Designing a minibinder against an Acinetobacter surface-adhesin protein E-like domain

The target was the surface-adhesin protein E-like domain-containing protein from Acinetobacter.

Target sequence: MKKIILICITTMLSQYALAENWKFIVKDEDGSFYLDTDRIVKKDKTVNYWAKFVADADSEELDMKKGDYTLSHNLDQCADRTTNITLVEDYKKNGQLINSDPQDSDPSNIDDDEINLAFFKVVCK

Starting binder sequence: MREEEKIVREVVKIILKYAEELSESDIKFVIRFLIAYLRGNPGSPSNILLYKGEKNFKKKYPEIFEELLEILE

The predicted pose of the binder on its target:
């Protein structure tokens, strides 16, 4: 009884720790993109958000196995219609962090990129 | 501008020069990278796919990537 209760609690905590508030935004031939709706930070005309990409298959081009995922922290300038990455985190499917890479990227135009535009339409409403 | 046509030709020459080394997915990256450049998004990845593709290509083919940068600035 006590061991079974402890196992159930540990399992629920593990699932709860992996439970994220990710909204599907767009799919590409390589995988699926999600937005964390709990970490959208709006200030004036600027929006910070977290994007997640999950590989739907093994990809040599991306150096990812099916189920591996990458998070990016993006900064959108809603009036200028630009975006840039400020941080990238690479994960194995099991949640192991492989890489954490701060970025000092220049802003890029959103309108010429279907993925960036899909996020913009949600966060810069 | 010397012409998007000249830049496209130079990138195609890189692809042909290294055709025995580059896989289909490597060539897909090179094309995606060229398109991002032509759309005015040079050198700074704005989304995860551009970031991951560039990072992996640089790791696999650092000298080829340098040749691409020389063409694209």

All the structures and binding outcomes that follow came from computation, and none was measured.

The first mutant, K52R, came out ahead of the starting design in the prediction. The binder's Lys52, on helix 3, had rested against the target's Leu62 and Met64 and formed a salt bridge with Asp90. Arginine kept all three neighbors but traded the bridge for hydrogen bonds to the target's Thr70 and the backbone of Asp63. Its broad, donor-rich head may have suited this site, although the whole binder also shifted, pairing the backbone of its Gly43 with that of the target's Ile85. This mutant became the incumbent, the design to build on and compare against.

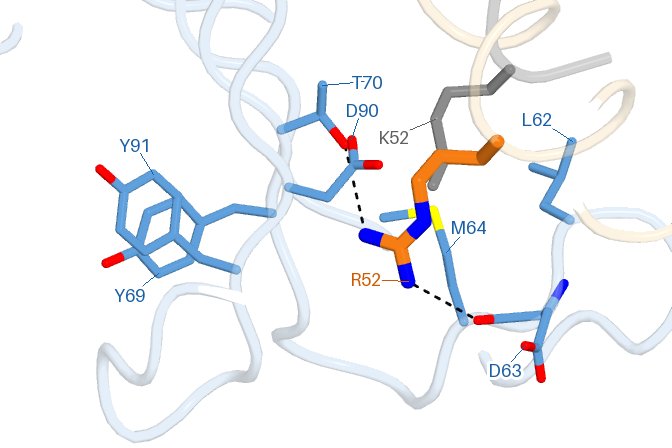
K52R, with the old side chain in gray, the new one in orange, and target residues including Leu62, Asp63, Met64, Thr70 and Asp90 in blue. Here and below, any dashes link polar atoms that lie close in one sampled model; only those that persist from model to model count as bonds in the text.

Next door, Y51F was computed to be favorable and was carried forward. Both rings lay against the target's Ile85, Val88 and Gln103, but only tyrosine hydrogen-bonded to its Ser105. That bond was apparently dispensable, perhaps because a plain ring better suited a partly nonpolar patch.

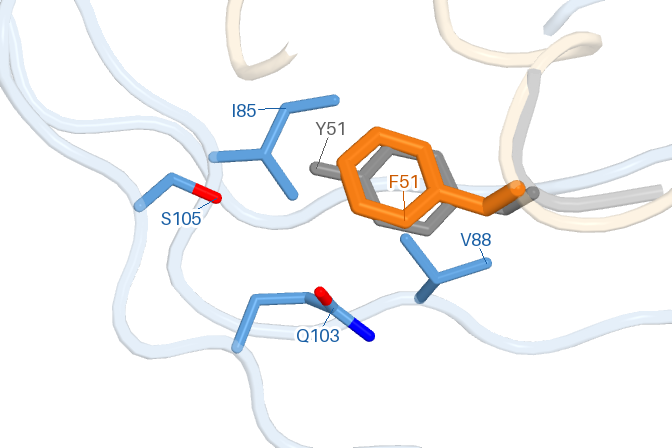
Y51F beside the target's Ile85, Val88, Gln103 and Ser105.

P42K together with S46R fell far behind in the prediction. Neither proline nor lysine at binder position 42 made lasting contact with the target. Ser46, in the same loop, had touched the target's Ile115 and hydrogen-bonded to Asp113 and Asn116, whereas arginine kept only a bond from its backbone to Asn116. Losing the serine was a plausible cause, but removing the proline could also have loosened the loop.

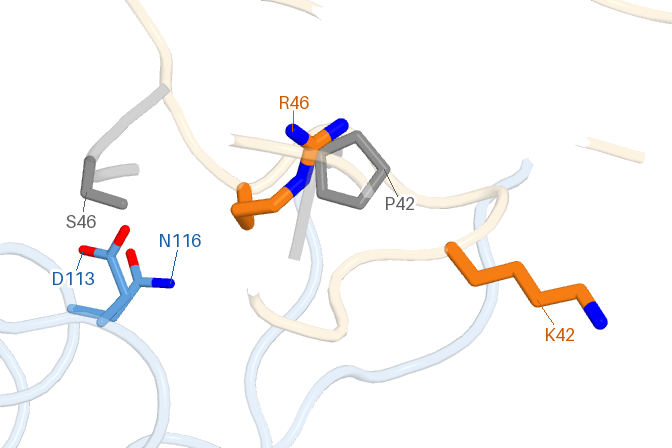
S46R and P42K with the target's Asp113 and Asn116, the old binder superimposed on the new pose.

On helix 2, R32K came out about level, and the incumbent stayed. The binder's Arg32 had formed salt bridges with the target's Asp30 and Glu61. Lysine bridged to Glu29 and Asp30 while still touching Glu61 and Leu62, so either positive side chain seemed to serve this acidic patch.

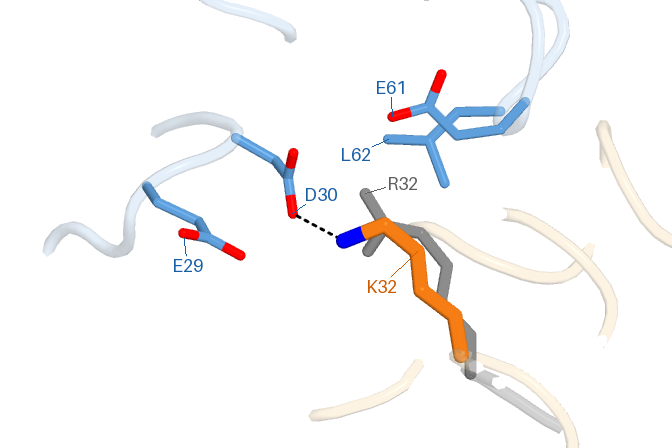
R32K among the target's Glu29, Asp30, Glu61 and Leu62.

The replacement R52P was computed to be strongly unfavorable. In the incumbent, Arg52 formed a salt bridge with the target's Asp68 and hydrogen bonds to the backbones of Asp63 and Tyr91. The mutant could not be placed reliably on the target. Proline could offer none of those bonds and probably disturbed the helix too.

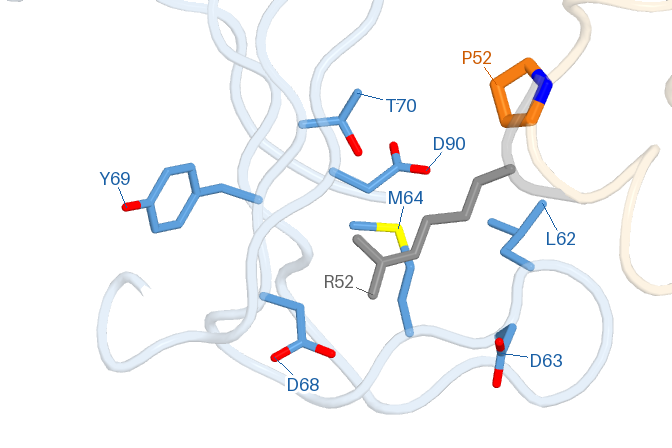
R52P laid onto the earlier pose, near the target's Asp63, Met64, Asp68 and Asp90.

A mutant combining S25A and N41L came out behind. At binder position 25, alanine touched the target's Glu60 and Glu61 just as serine had. At position 41, leucine stayed against the target's Asp113 but lost asparagine's hydrogen bond to it. A nonpolar group beside a carboxylate looked the likelier problem, though this pair alone could not settle that.

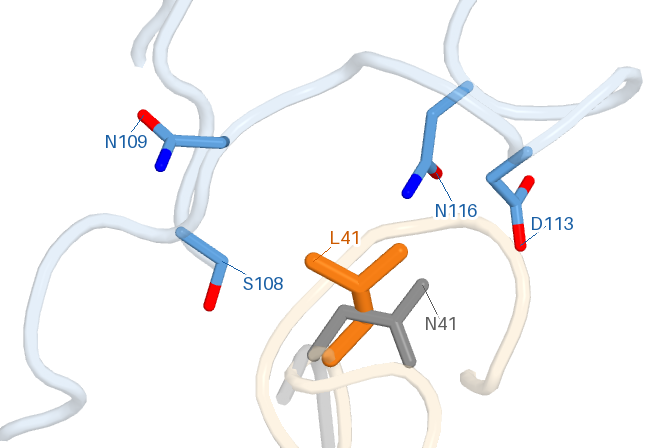
N41L near the target's Ser108, Asn109, Asp113 and Asn116.

The prediction for P45L with N56A was unfavorable. The binder's Pro45 had sat against the target's Asn74, Thr83 and Phe119, while leucine reached Phe33, Ala51 and Phe119. Binder position 56 touched the target's Asp63 either way. The loop may have needed proline's rigidity, but the two replacements were not separated.

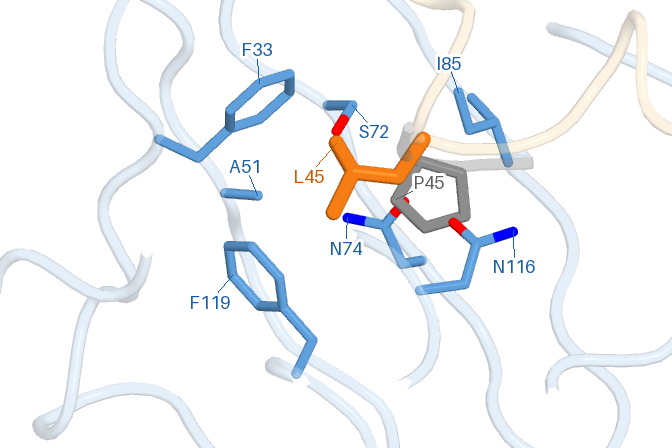
P45L with the target's Phe33, Ala51, Asn74 and Phe119.

L49P and K55F, made together, came out ahead in the prediction. Proline at binder position 49 kept leucine's contacts with the target's Phe53 and Leu62 and exchanged Asp30 for Phe33, a more natural partner for a nonpolar side chain. The binder's Lys55 had touched the target's Asn99, and phenylalanine added Ile98. Nearby, the binder's Arg52 gained a salt bridge to the target's Asp63 and also reached Ile98. Better nonpolar packing may have helped, and both replacements entered the incumbent.

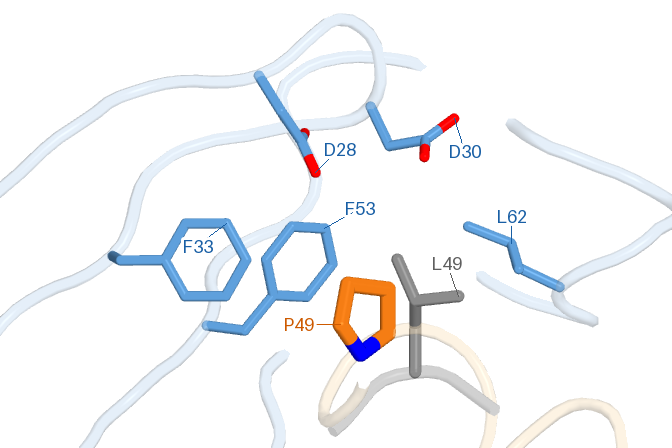
L49P facing the target's Asp30, Phe33, Phe53 and Leu62.

S25A alone was computed to be neutral and was not kept. Serine and alanine both rested on the target's Glu60. Although the incumbent had since changed, this pointed toward N41L as the costly half of the earlier pair.

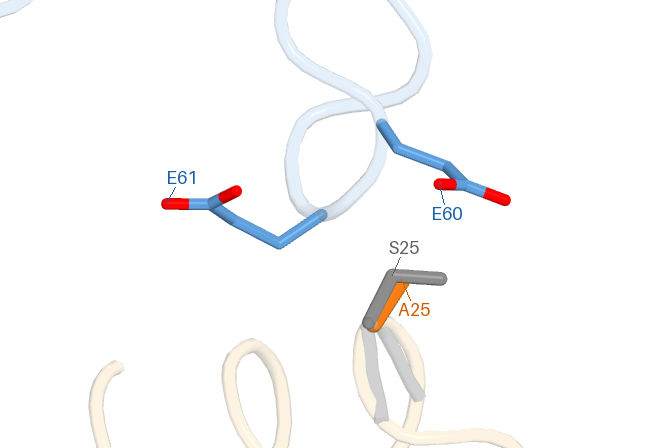
S25A beside the target's Glu60 and Glu61.

With F29M, the binder fell behind in the prediction. Both side chains leaned on the target's Glu61, so the contacts did not explain the loss.

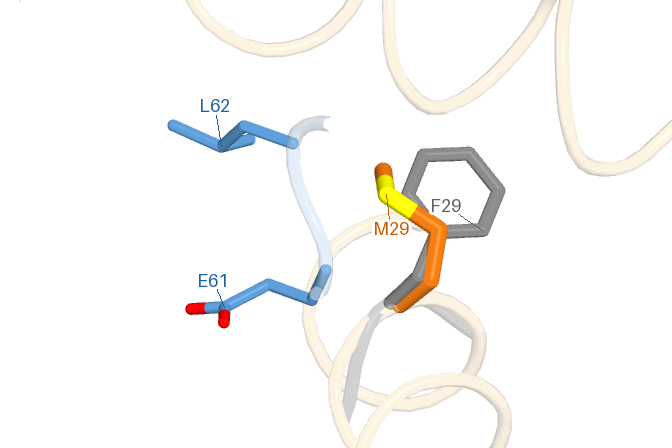
F29M next to the target's Glu61 and Leu62.

The reversal F55K was computed to be unfavorable. Lysine gained salt bridges to the target's Asp90 and Asp101 but gave up Ile98, and the binder's Arg52 lost both its own contact with Ile98 and its bridge to the target's Asp63. This isolated a benefit of Phe55, at least alongside Pro49. New salt bridges apparently did not repay the lost packing and the disturbance to a neighbor.

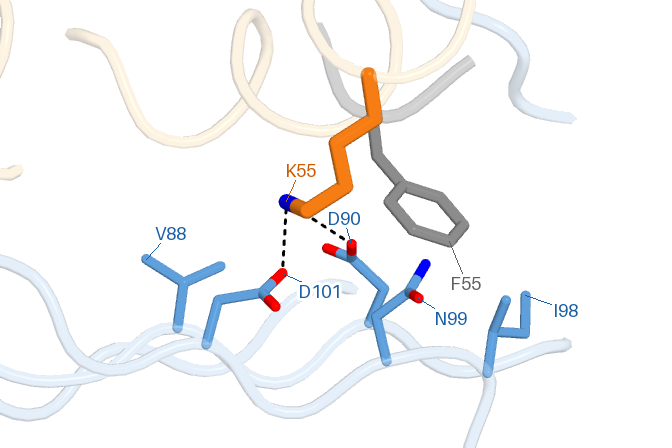
F55K among the target's Asp90, Ile98, Asn99 and Asp101.

S25H left the prediction essentially unchanged. Histidine kept serine's contact with the target's Glu60 and added a hydrogen bond to it, perhaps worth little in competition with water. The incumbent retained Ser25.

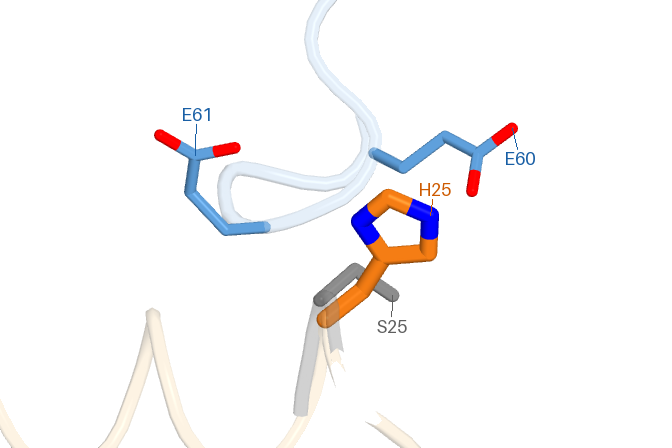
S25H with the target's Glu60 and Glu61.

R52Y came out far behind. Tyrosine lay against the target's Leu62, Met64 and Asp90, but arginine's salt bridges to Asp63 and Asp68 disappeared, as did its hydrogen bond to the Asp63 backbone. The backbone bond between the binder's Gly53 and the target's Leu62 went too. Bulk seemed a poor substitute for arginine's charge and hydrogen bonding.

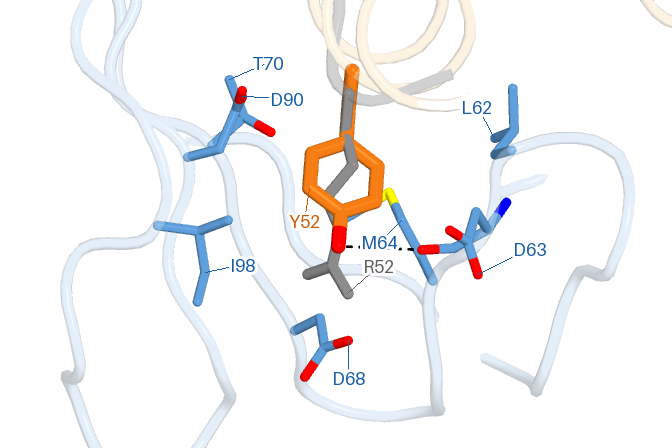
R52Y amid the target's Leu62, Asp63, Met64, Asp68 and Asp90.

The computed effect of L50F was unfavorable. The binder's Leu50 had only grazed the target's Leu62, and phenylalanine settled against it more fully. More contact did not mean a better design, and the contacts left the reason unclear.

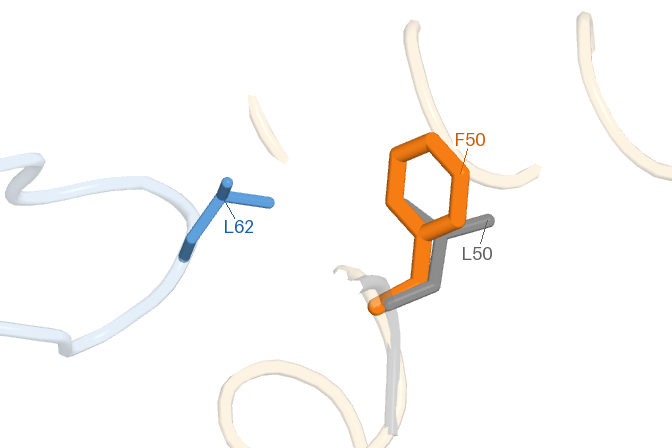
L50F beside the target's Leu62.

Restoring two lysines, with R52K and F55K, put the mutant far behind in the prediction. No trustworthy arrangement of the complex emerged, so new contacts could not be read. The mutant lacked both the arginine that had bridged the target's Asp63 and Asp68 and the ring that had covered Ile98. Lysine had already fared worse at each position separately.

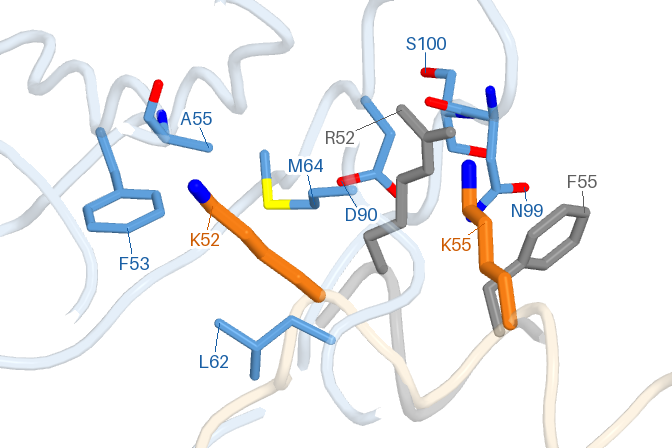
R52K and F55K laid onto the earlier pose, near the target's Leu62, Met64, Asp90 and Asn99.

P49L with N56A came out about even, leaving the incumbent in place. Leucine again touched the target's Asp30 instead of Phe33, alanine kept asparagine's contact with the target's Asp63, and the binder's Ser46 regained a hydrogen bond to the target's Asn116. Unless the replacements offset each other, both were tolerated. That suggested K55F had supplied most of its pair's gain, and P45L most of its pair's loss.

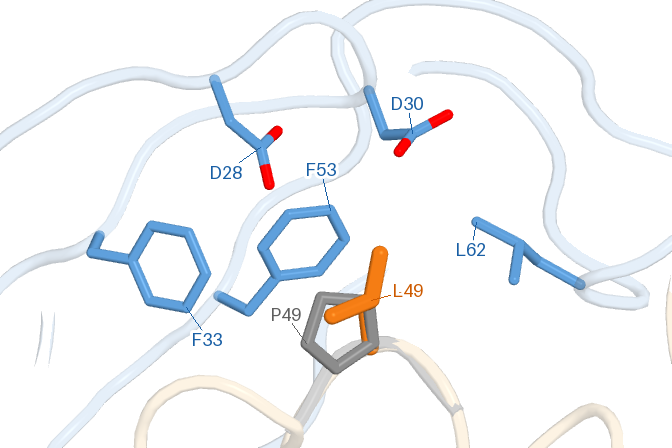
P49L facing the target's Asp30, Phe33, Phe53 and Leu62.

P45L combined with S46R was computed to be strongly unfavorable. In the incumbent, Pro45 lay against the target's Thr83 and Phe119, while Ser46 bonded to the target's Asp113 and Asn116. The mutant's position on the target was too uncertain to interpret. Each replacement had appeared in a losing pair before, suggesting a loop intolerant of larger side chains, but neither was tried alone.

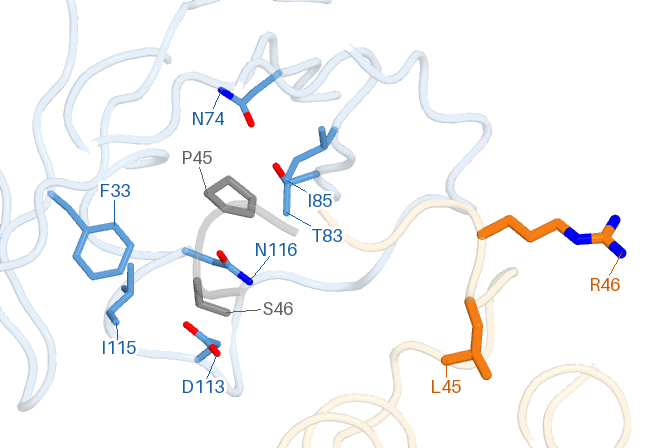
S46R and P45L laid onto the earlier pose, near the target's Thr83, Asp113, Ile115 and Asn116.

The best design overall carried L49P, Y51F, K52R and K55F. It came out far ahead of the start in the prediction, with a confidently modelled interface.

Final binder sequence: MREEEKIVREVVKIILKYAEELSESDIKFVIRFLIAYLRGNPGSPSNIPLFRGEFNFKKKYPEIFEELLEILE

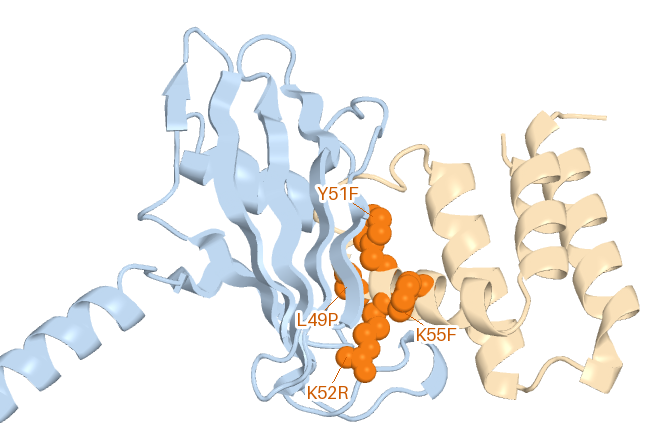
The whole final complex, with the target in pale blue, the binder in pale orange, and side chains that differ from the start as orange spheres.

So what did this target want from a binder? Most clearly, the predictions favored arginine at binder position 52, reaching the target's Asp63 and Asp68, over lysine and especially over tyrosine or proline. On either side they favored phenylalanine, at 51 against the target's Ile85 and Val88, and at 55 against its Ile98. The binder's Ile48, never varied, and Pro49 covered the target's Phe33 and Phe53, with leucine apparently acceptable at 49.

In the binder's loop, the predictions favored keeping Asn41 and Ser46 as compact hydrogen-bonding partners for the target's Asp113, and Pro45 against its Phe119, although that evidence came from paired replacements. On helix 2, they preferred phenylalanine to methionine at 29, accepted either arginine or lysine at 32, and were indifferent to the replacements at 25. They argued against enlarging the loop's side chains, putting phenylalanine at 50, or giving up the ring at 55 for extra salt bridges, even on so acidic a surface.